The target is a nuclear transport factor 2 family protein from the Bacteroidota/Chlorobiota group.

Target sequence: MADKDVDKLEPLFHEKSKFVHMGSTWGKDAELAIIESGRIWYKKADVHDVVVEVFDDTAIIWNRITLVAEVGGNEITNEFTVTEVYKNVNDEWKMLNLTFSSVRDNHRIAR

Starting minibinder sequence: SRRLSESDFEQIAELAKSAHEFFFLFFFRFPFDVSEEDDGEEPSEDLLEMYRQMENSFDDYVKQYLRLLRRSFDENNQ

Computed backbone of the complex, before any changes:
Amino acid sequence: MADKDVDKLEPLFHEKSKFVHMGSTWGKDAELAIIESGRIWYKKADVHDVVVEVFDDTAIIWNRITLVAEVGGNEITNEFTVTEVYKNVNDEWKMLNLTFSSVRDNHRIAR
Amino acid sequence: SRRLSESDFEQIAELAKSAHEFFFLFFFRFPFDVSEEDDGEEPSEDLLEMYRQMENSFDDYVKQYLRLLRRSFDENNQ
Repeated sequence: MADKDVDKLEPLFHEKSKFVHMGSTWGKDAELAIIESGRIWYKKADVHDVVVEVFDDTAIIWNRITLVAEVGGNEITNEFTVTEVYKNVNDEWKMLNLTFSSVRDNHRIAR
Repeated sequence: SRRLSESDFEQIAELAKSAHEFFFLFFFRFPFDVSEEDDGEEPSEDLLEMYRQMENSFDDYVKQYLRLLRRSFDENNQ
């Protein structure tokens, strides 16, 4: 099941995409491997705010979320601003970047 | 400074939805795949209820994400 779902994700990610998790940066293949492994268990997610901006062939979505996860048997709760970058390539939108950044302010993204 | 068409929005929203669903599907819905050593045990009612709650929470998350994304898109096209 997990292997088949990874095949659906692969064509959505740009070949040069980067993913930033907990201070680490991964490429497309490593991200798909982490997703497949199931080492991190997200128990709950809440989205508080979303902002989209478009710059020609590039779209950026910032979103503010809270994730409750179990890591190594311990429950942790973190709030992130997540940045998603998309690029139009030959009339198809592909993801270039997904970045989680820890936050210490309110739930609203500046406008 | 190309404005997003409705078609562009639909493509980006579907891509974002798919990425978030897949990201959370693997991490929310199948957390116990790593417990293969306990295969063959029937899940408890508490475990089944936890899965139902996680699934409902995930559906609510995706709906809210798409709602907020649409709102931001509409505000930018004013």

Nothing here is measured in a laboratory: the structures are predicted, and each outcome is a model's judgment of the interface.

The first trial, Phe27Leu, makes no appreciable difference to the calculation, so the starting design remains the reference. In the binder's first helix, Phe27 lies against the target's Ile34, Ile35 and Tyr42 and forms a backbone hydrogen bond with Tyr42. Leucine keeps only Ile35, but binder Phe30 now reaches target Trp41, which may offset the loss.

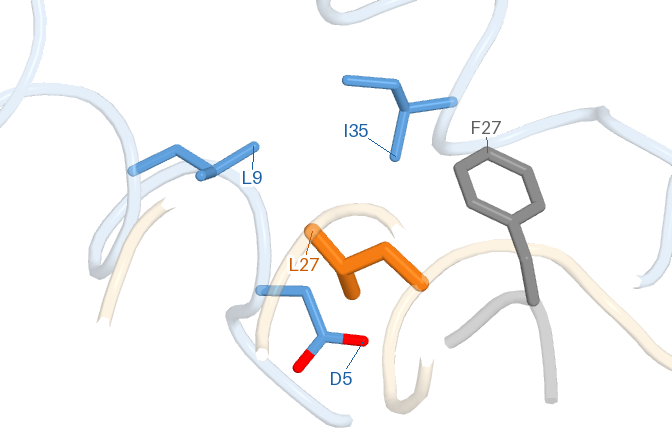
Phe27Leu near target Asp5, Leu9 and Ile35, with the old binder laid onto the new pose and, as in all close-ups, the old side chain gray, the new one orange and target residues blue. Dashes in these pictures mark polar contacts in a single prediction; the text goes by what most predictions agree on, which may be fewer bonds.

Ile12Pro is computed to be strongly unfavorable and is discarded. Ile12, in the first helix, rests on target Trp93, whereas the model cannot place the proline variant on the target with confidence. Proline lacks the amide hydrogen that helical bonding requires, so it probably distorts the helix as well as removing a hydrophobic partner for the tryptophan.

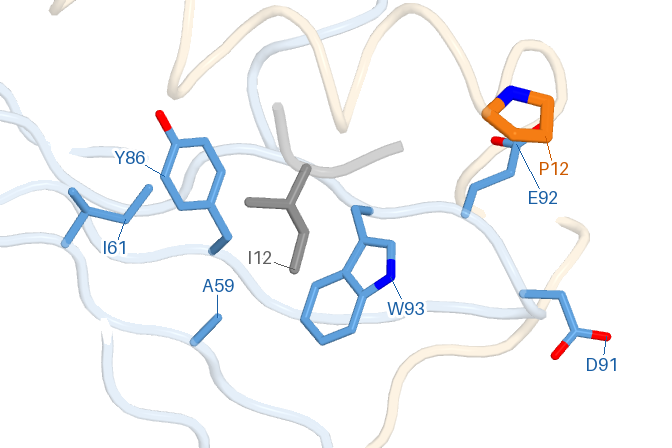
Ile12Pro laid onto the earlier design's pose, with target Ala59, Ile61, Tyr86, Asp91, Glu92 and Trp93.

Glu6Asp is computed to be neutral and is not kept. Neither acid makes a lasting contact with the target from this point on the first helix, and the mutation preserves the charge.

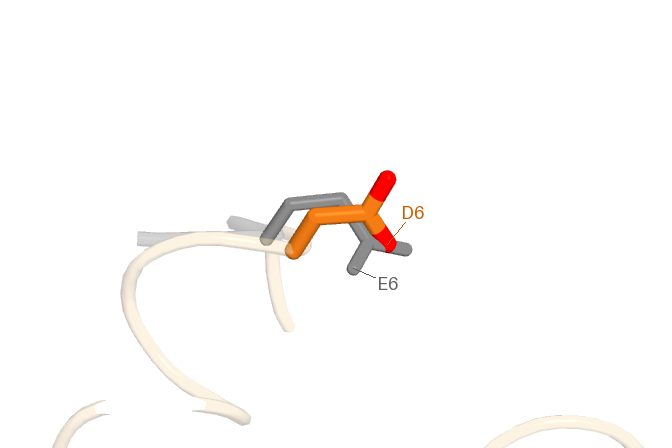
Glu6Asp, with no target residue near enough to draw.

With Phe32Asn, the binder is about as likely to bind as the reference, by the model. This loop position has no consistent partner on the target before or after, so the ring seems to contribute little.

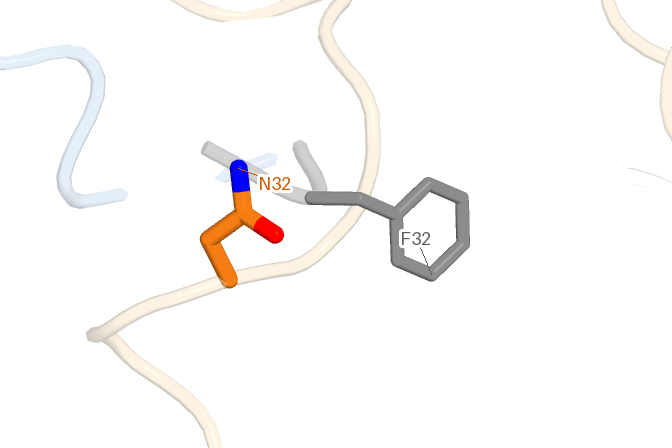
Phe32Asn, with the old binder laid onto the new pose and no target residue within drawing range.

The calculation is equally indifferent to Phe32Gln. The longer amide also finds no stable contact, supporting the view that position 32 lies outside the working interface. The reference keeps its phenylalanine.

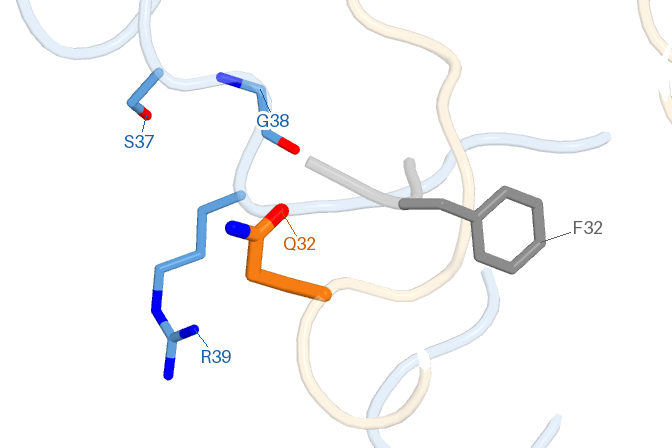
Phe32Gln near target Ser37, Gly38 and Arg39, with the old binder laid onto the new pose.

Ser1Tyr leaves the prediction essentially unchanged and is set aside. At the binder's N-terminus, a backbone hydrogen bond to target Asp56 gives way to packing against Val54 and Phe55. The exchange may be an even one, or a flexible chain end may gain little from either interaction.

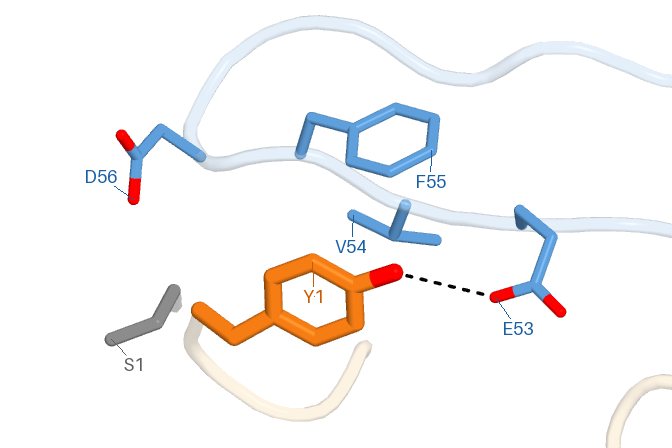
Ser1Tyr beside target Glu53, Val54, Phe55 and Asp56.

Phe28Ile is neither favored nor disfavored by the calculation, and the reference stands. From the loop after the first helix, Phe28 touches target Tyr42 and Lys43. The smaller isoleucine holds only Tyr42, while binder Phe58 picks up target Lys44, perhaps in compensation.

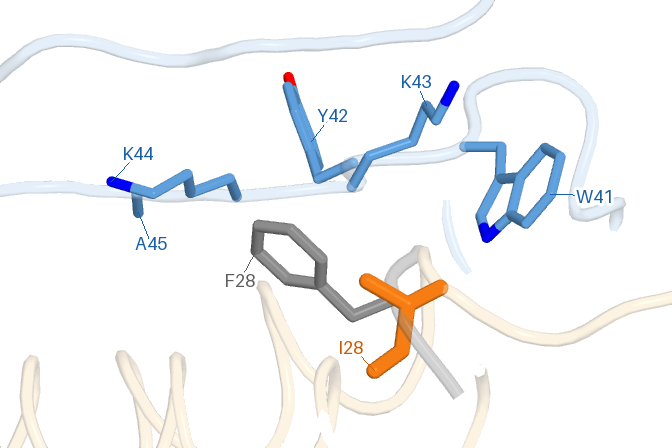
Phe28Ile along the target stretch from Trp41 to Ala45.

Ser57Ile is computed to be strongly favorable and becomes the reference. Serine, in the binder's second helix, only grazes target Lys44 and Ala45, but isoleucine settles against Lys43 and Lys44. Although lysine ends in a charge, its stem is hydrocarbon and offers a good surface for a nonpolar side chain. Isoleucine also suits a helix better than serine does.

The effect spreads through the interface. Binder Gln64 gains a hydrogen bond to the backbone of target Ala45, and binder Ile12 and Ala19 reach target Tyr86 and Met95, respectively. Binder Tyr61 loses target Asp46 and binder Tyr65 loses target Val47, so the gain plausibly reflects a reseating of the binder as well as the local packing.

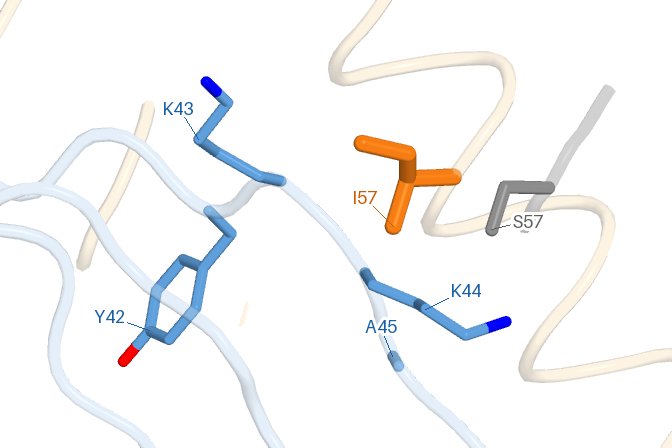
Ser57Ile with target Tyr42, Lys43, Lys44 and Ala45.

Phe23Tyr has no clear computed effect on the new reference and is dropped. The ring, on the first helix, stays against target Phe100 and trades His21 for Leu98, while binder Leu68 gains target His48. The added hydroxyl finds no hydrogen bond to the target, which may be why it brings no benefit.

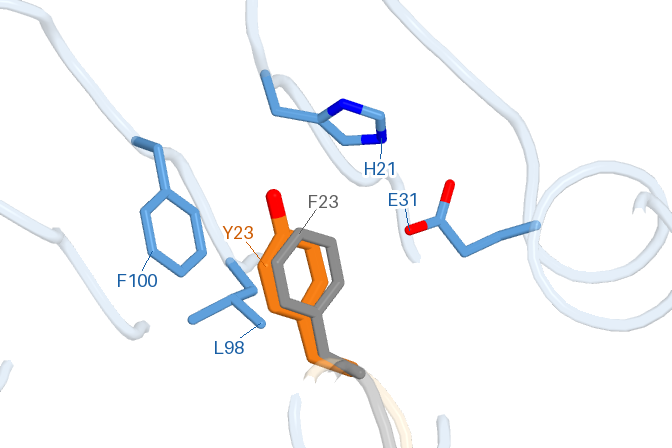
Phe23Tyr among target His21, Glu31, Leu98 and Phe100.

Ser18Val comes out level with the reference in the calculation and is not adopted. On the first helix, serine merely brushes target Leu12, whereas valine packs against both Leu9 and Leu12. The contacts do not explain why this nonpolar pairing goes unrewarded.

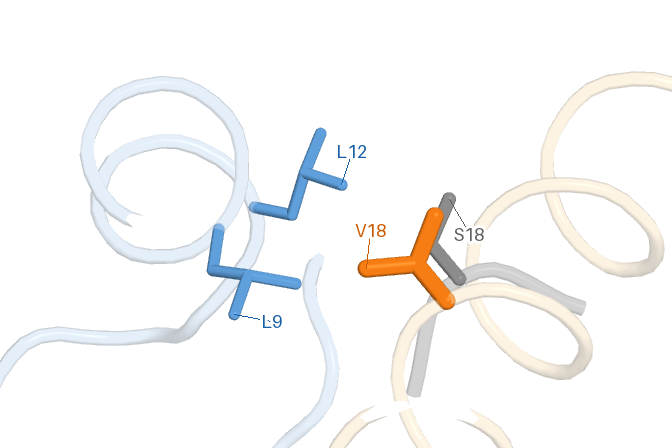
Ser18Val next to target Leu9 and Leu12.

The Asp8Phe variant is less likely to bind, by the model, and is rejected. Asp8, early in the first helix, both touches target Trp93 and hydrogen bonds to it. Phenylalanine packs on Trp93 and Val54 but cannot supply that bond. Binder Tyr65 gains target Ile61, while binder Leu15 and Met54 lose target Lys94 and Trp41, respectively. The added hydrophobic surface apparently fails to repay the missing polar interaction and the disturbed packing.

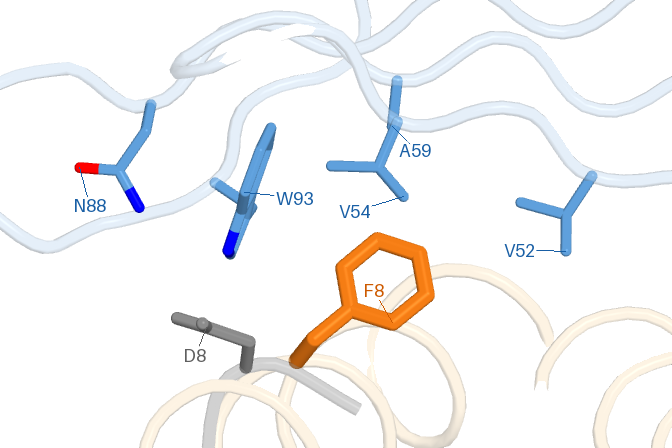
Asp8Phe with target Val52, Val54, Ala59, Asn88 and Trp93.

The calculation disfavors Gln64Tyr, so glutamine stays. From the second helix, Gln64 hydrogen bonds to the backbone of target Ala45 and Val47 and also packs on Val47. Tyrosine retains only the packing. Binder Tyr65 shifts its packing from target Glu84 to Val47, and binder Arg71 comes near the like charge of target Arg111. The lost bonds are the likeliest cause, since an amide can both donate to and accept from the exposed backbone of a strand.

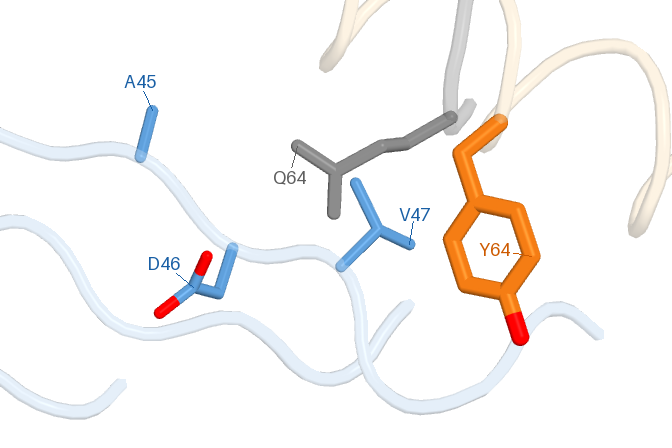
Gln64Tyr beside target Ala45, Asp46 and Val47.

For Phe30Ala, the computed outcome is a draw, and the reference is retained. Removing this loop ring ends its contact with target Ile35, but binder Phe27 takes up that residue. The neighboring phenylalanines seem able to cover for one another.

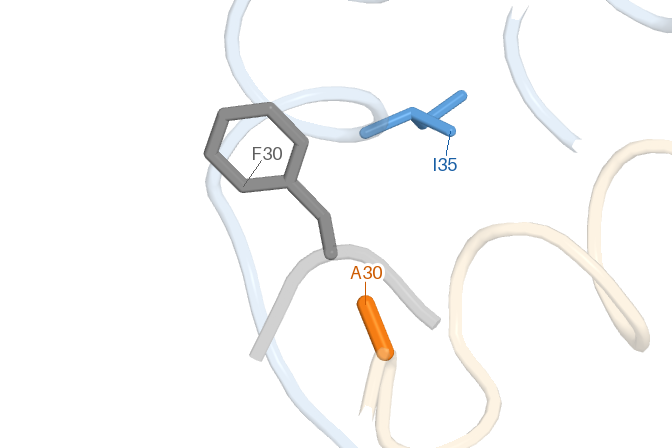
Phe30Ala with target Ile35.

Leu15Lys is predicted to bind about as well as the reference and is not carried forward. Leu15, in the first helix, nestles among target Leu12, Tyr86, Trp93 and Lys94. Lysine keeps Leu12 and Trp93, and adds a salt bridge to Glu92 and a hydrogen bond to the Trp93 backbone. Binder Met54 also gains target Tyr42. The new polar interactions may balance the lost packing.

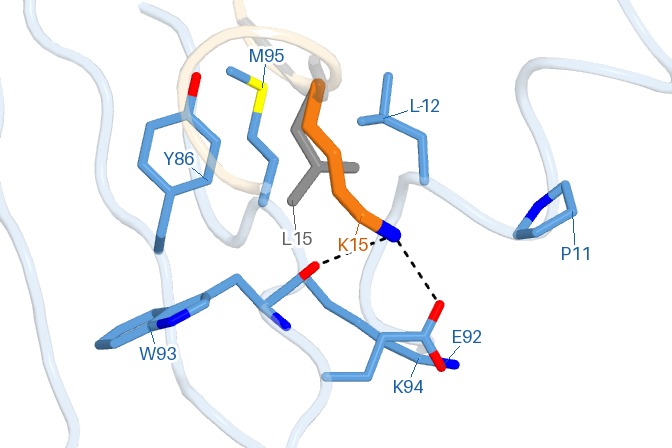
Leu15Lys with target Pro11, Leu12, Tyr86, Glu92, Trp93, Lys94 and Met95.

Leu15Ile likewise barely moves the prediction, so leucine remains. Isoleucine preserves the contacts with target Leu12, Tyr86 and Trp93 and swaps Lys94 for Met95, and binder Met54 again reaches target Tyr42. All three side chains at position 15 lay hydrocarbon against Leu12 and Trp93, which may matter more than their exact shape.

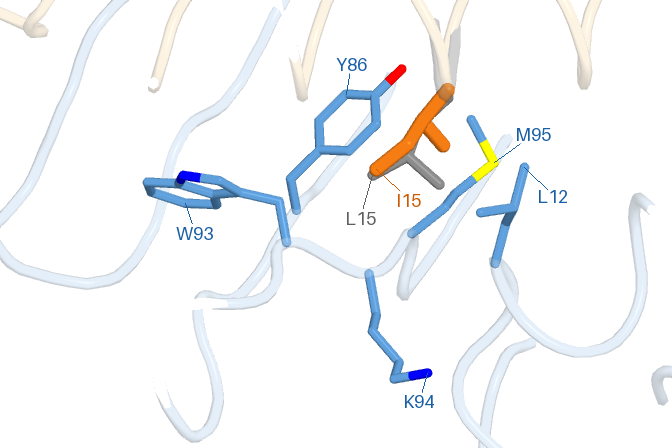
Leu15Ile with target Leu12, Tyr86, Trp93, Lys94 and Met95.

Asn76Tyr is favored by the calculation and becomes the reference. Near the end of the second helix, asparagine makes only glancing contact with target Val52 and Glu53. Tyrosine lies across Val52, Glu53 and Val54, and its broad ring probably helps by covering the valines of this strand. Binder Leu4 gains target Val52, and binder Leu68 gains target His48. The improvement comes despite binder Asp60 approaching the like-charged target Asp46, and despite binder Asp8, His20 and Leu69 losing their packing on target Trp93, Glu84 and Val50, respectively.

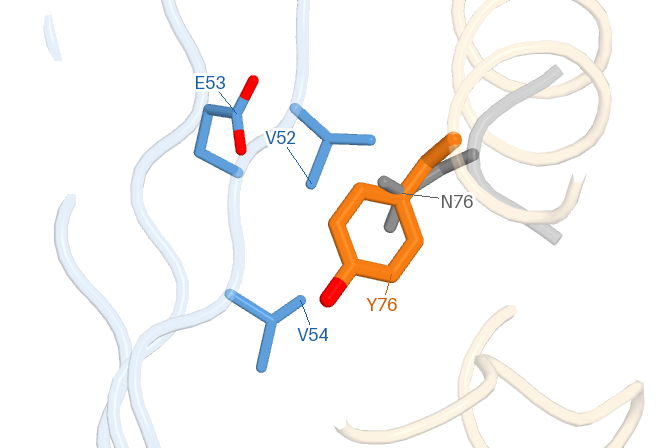
Asn76Tyr with target Val52, Glu53 and Val54.

The best design overall combines Ser57Ile and Asn76Tyr. It is computed to be far more favorable than the start, and its interface is predicted with confidence.

Final sequence: SRRLSESDFEQIAELAKSAHEFFFLFFFRFPFDVSEEDDGEEPSEDLLEMYRQMENIFDDYVKQYLRLLRRSFDEYNQ

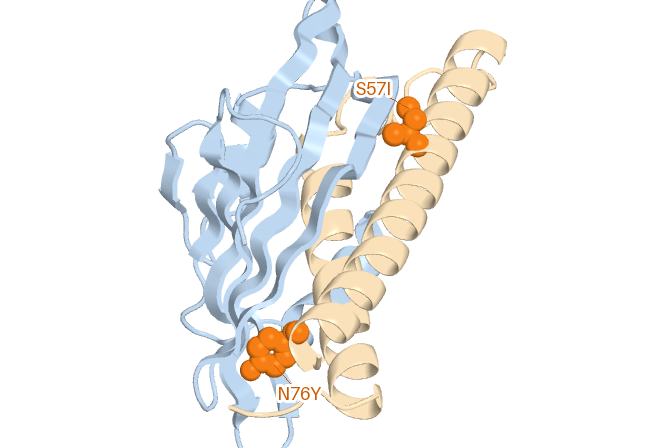
The whole final complex, with the target pale blue, the binder pale orange and the side chains that differ from the start as orange spheres.

The predictions favor a binder whose second helix follows the target from Trp41 to Val54, with a nonpolar side chain at position 57 against the Lys43 and Lys44 stems, an amide at 64 bonded to the backbone, and an aromatic ring at 76 over Val52 and Val54. Between these points, binder Tyr61, Tyr65 and Leu68 supply packing, although no trial tests them.

On the first helix, the model prefers a hydrogen-bonding residue at 8 and a helix-compatible hydrophobic one at 12, both facing target Trp93. Position 15 accepts varied side chains with a hydrocarbon portion, and the phenylalanines at 23, 27, 28 and 30 each tolerate the substitution tried. The mutations at 1, 6, 18 and 32 offer no computed gain. The calculations argue against proline at 12, and against trading the hydrogen bonds at 8 or 64 for aromatic bulk.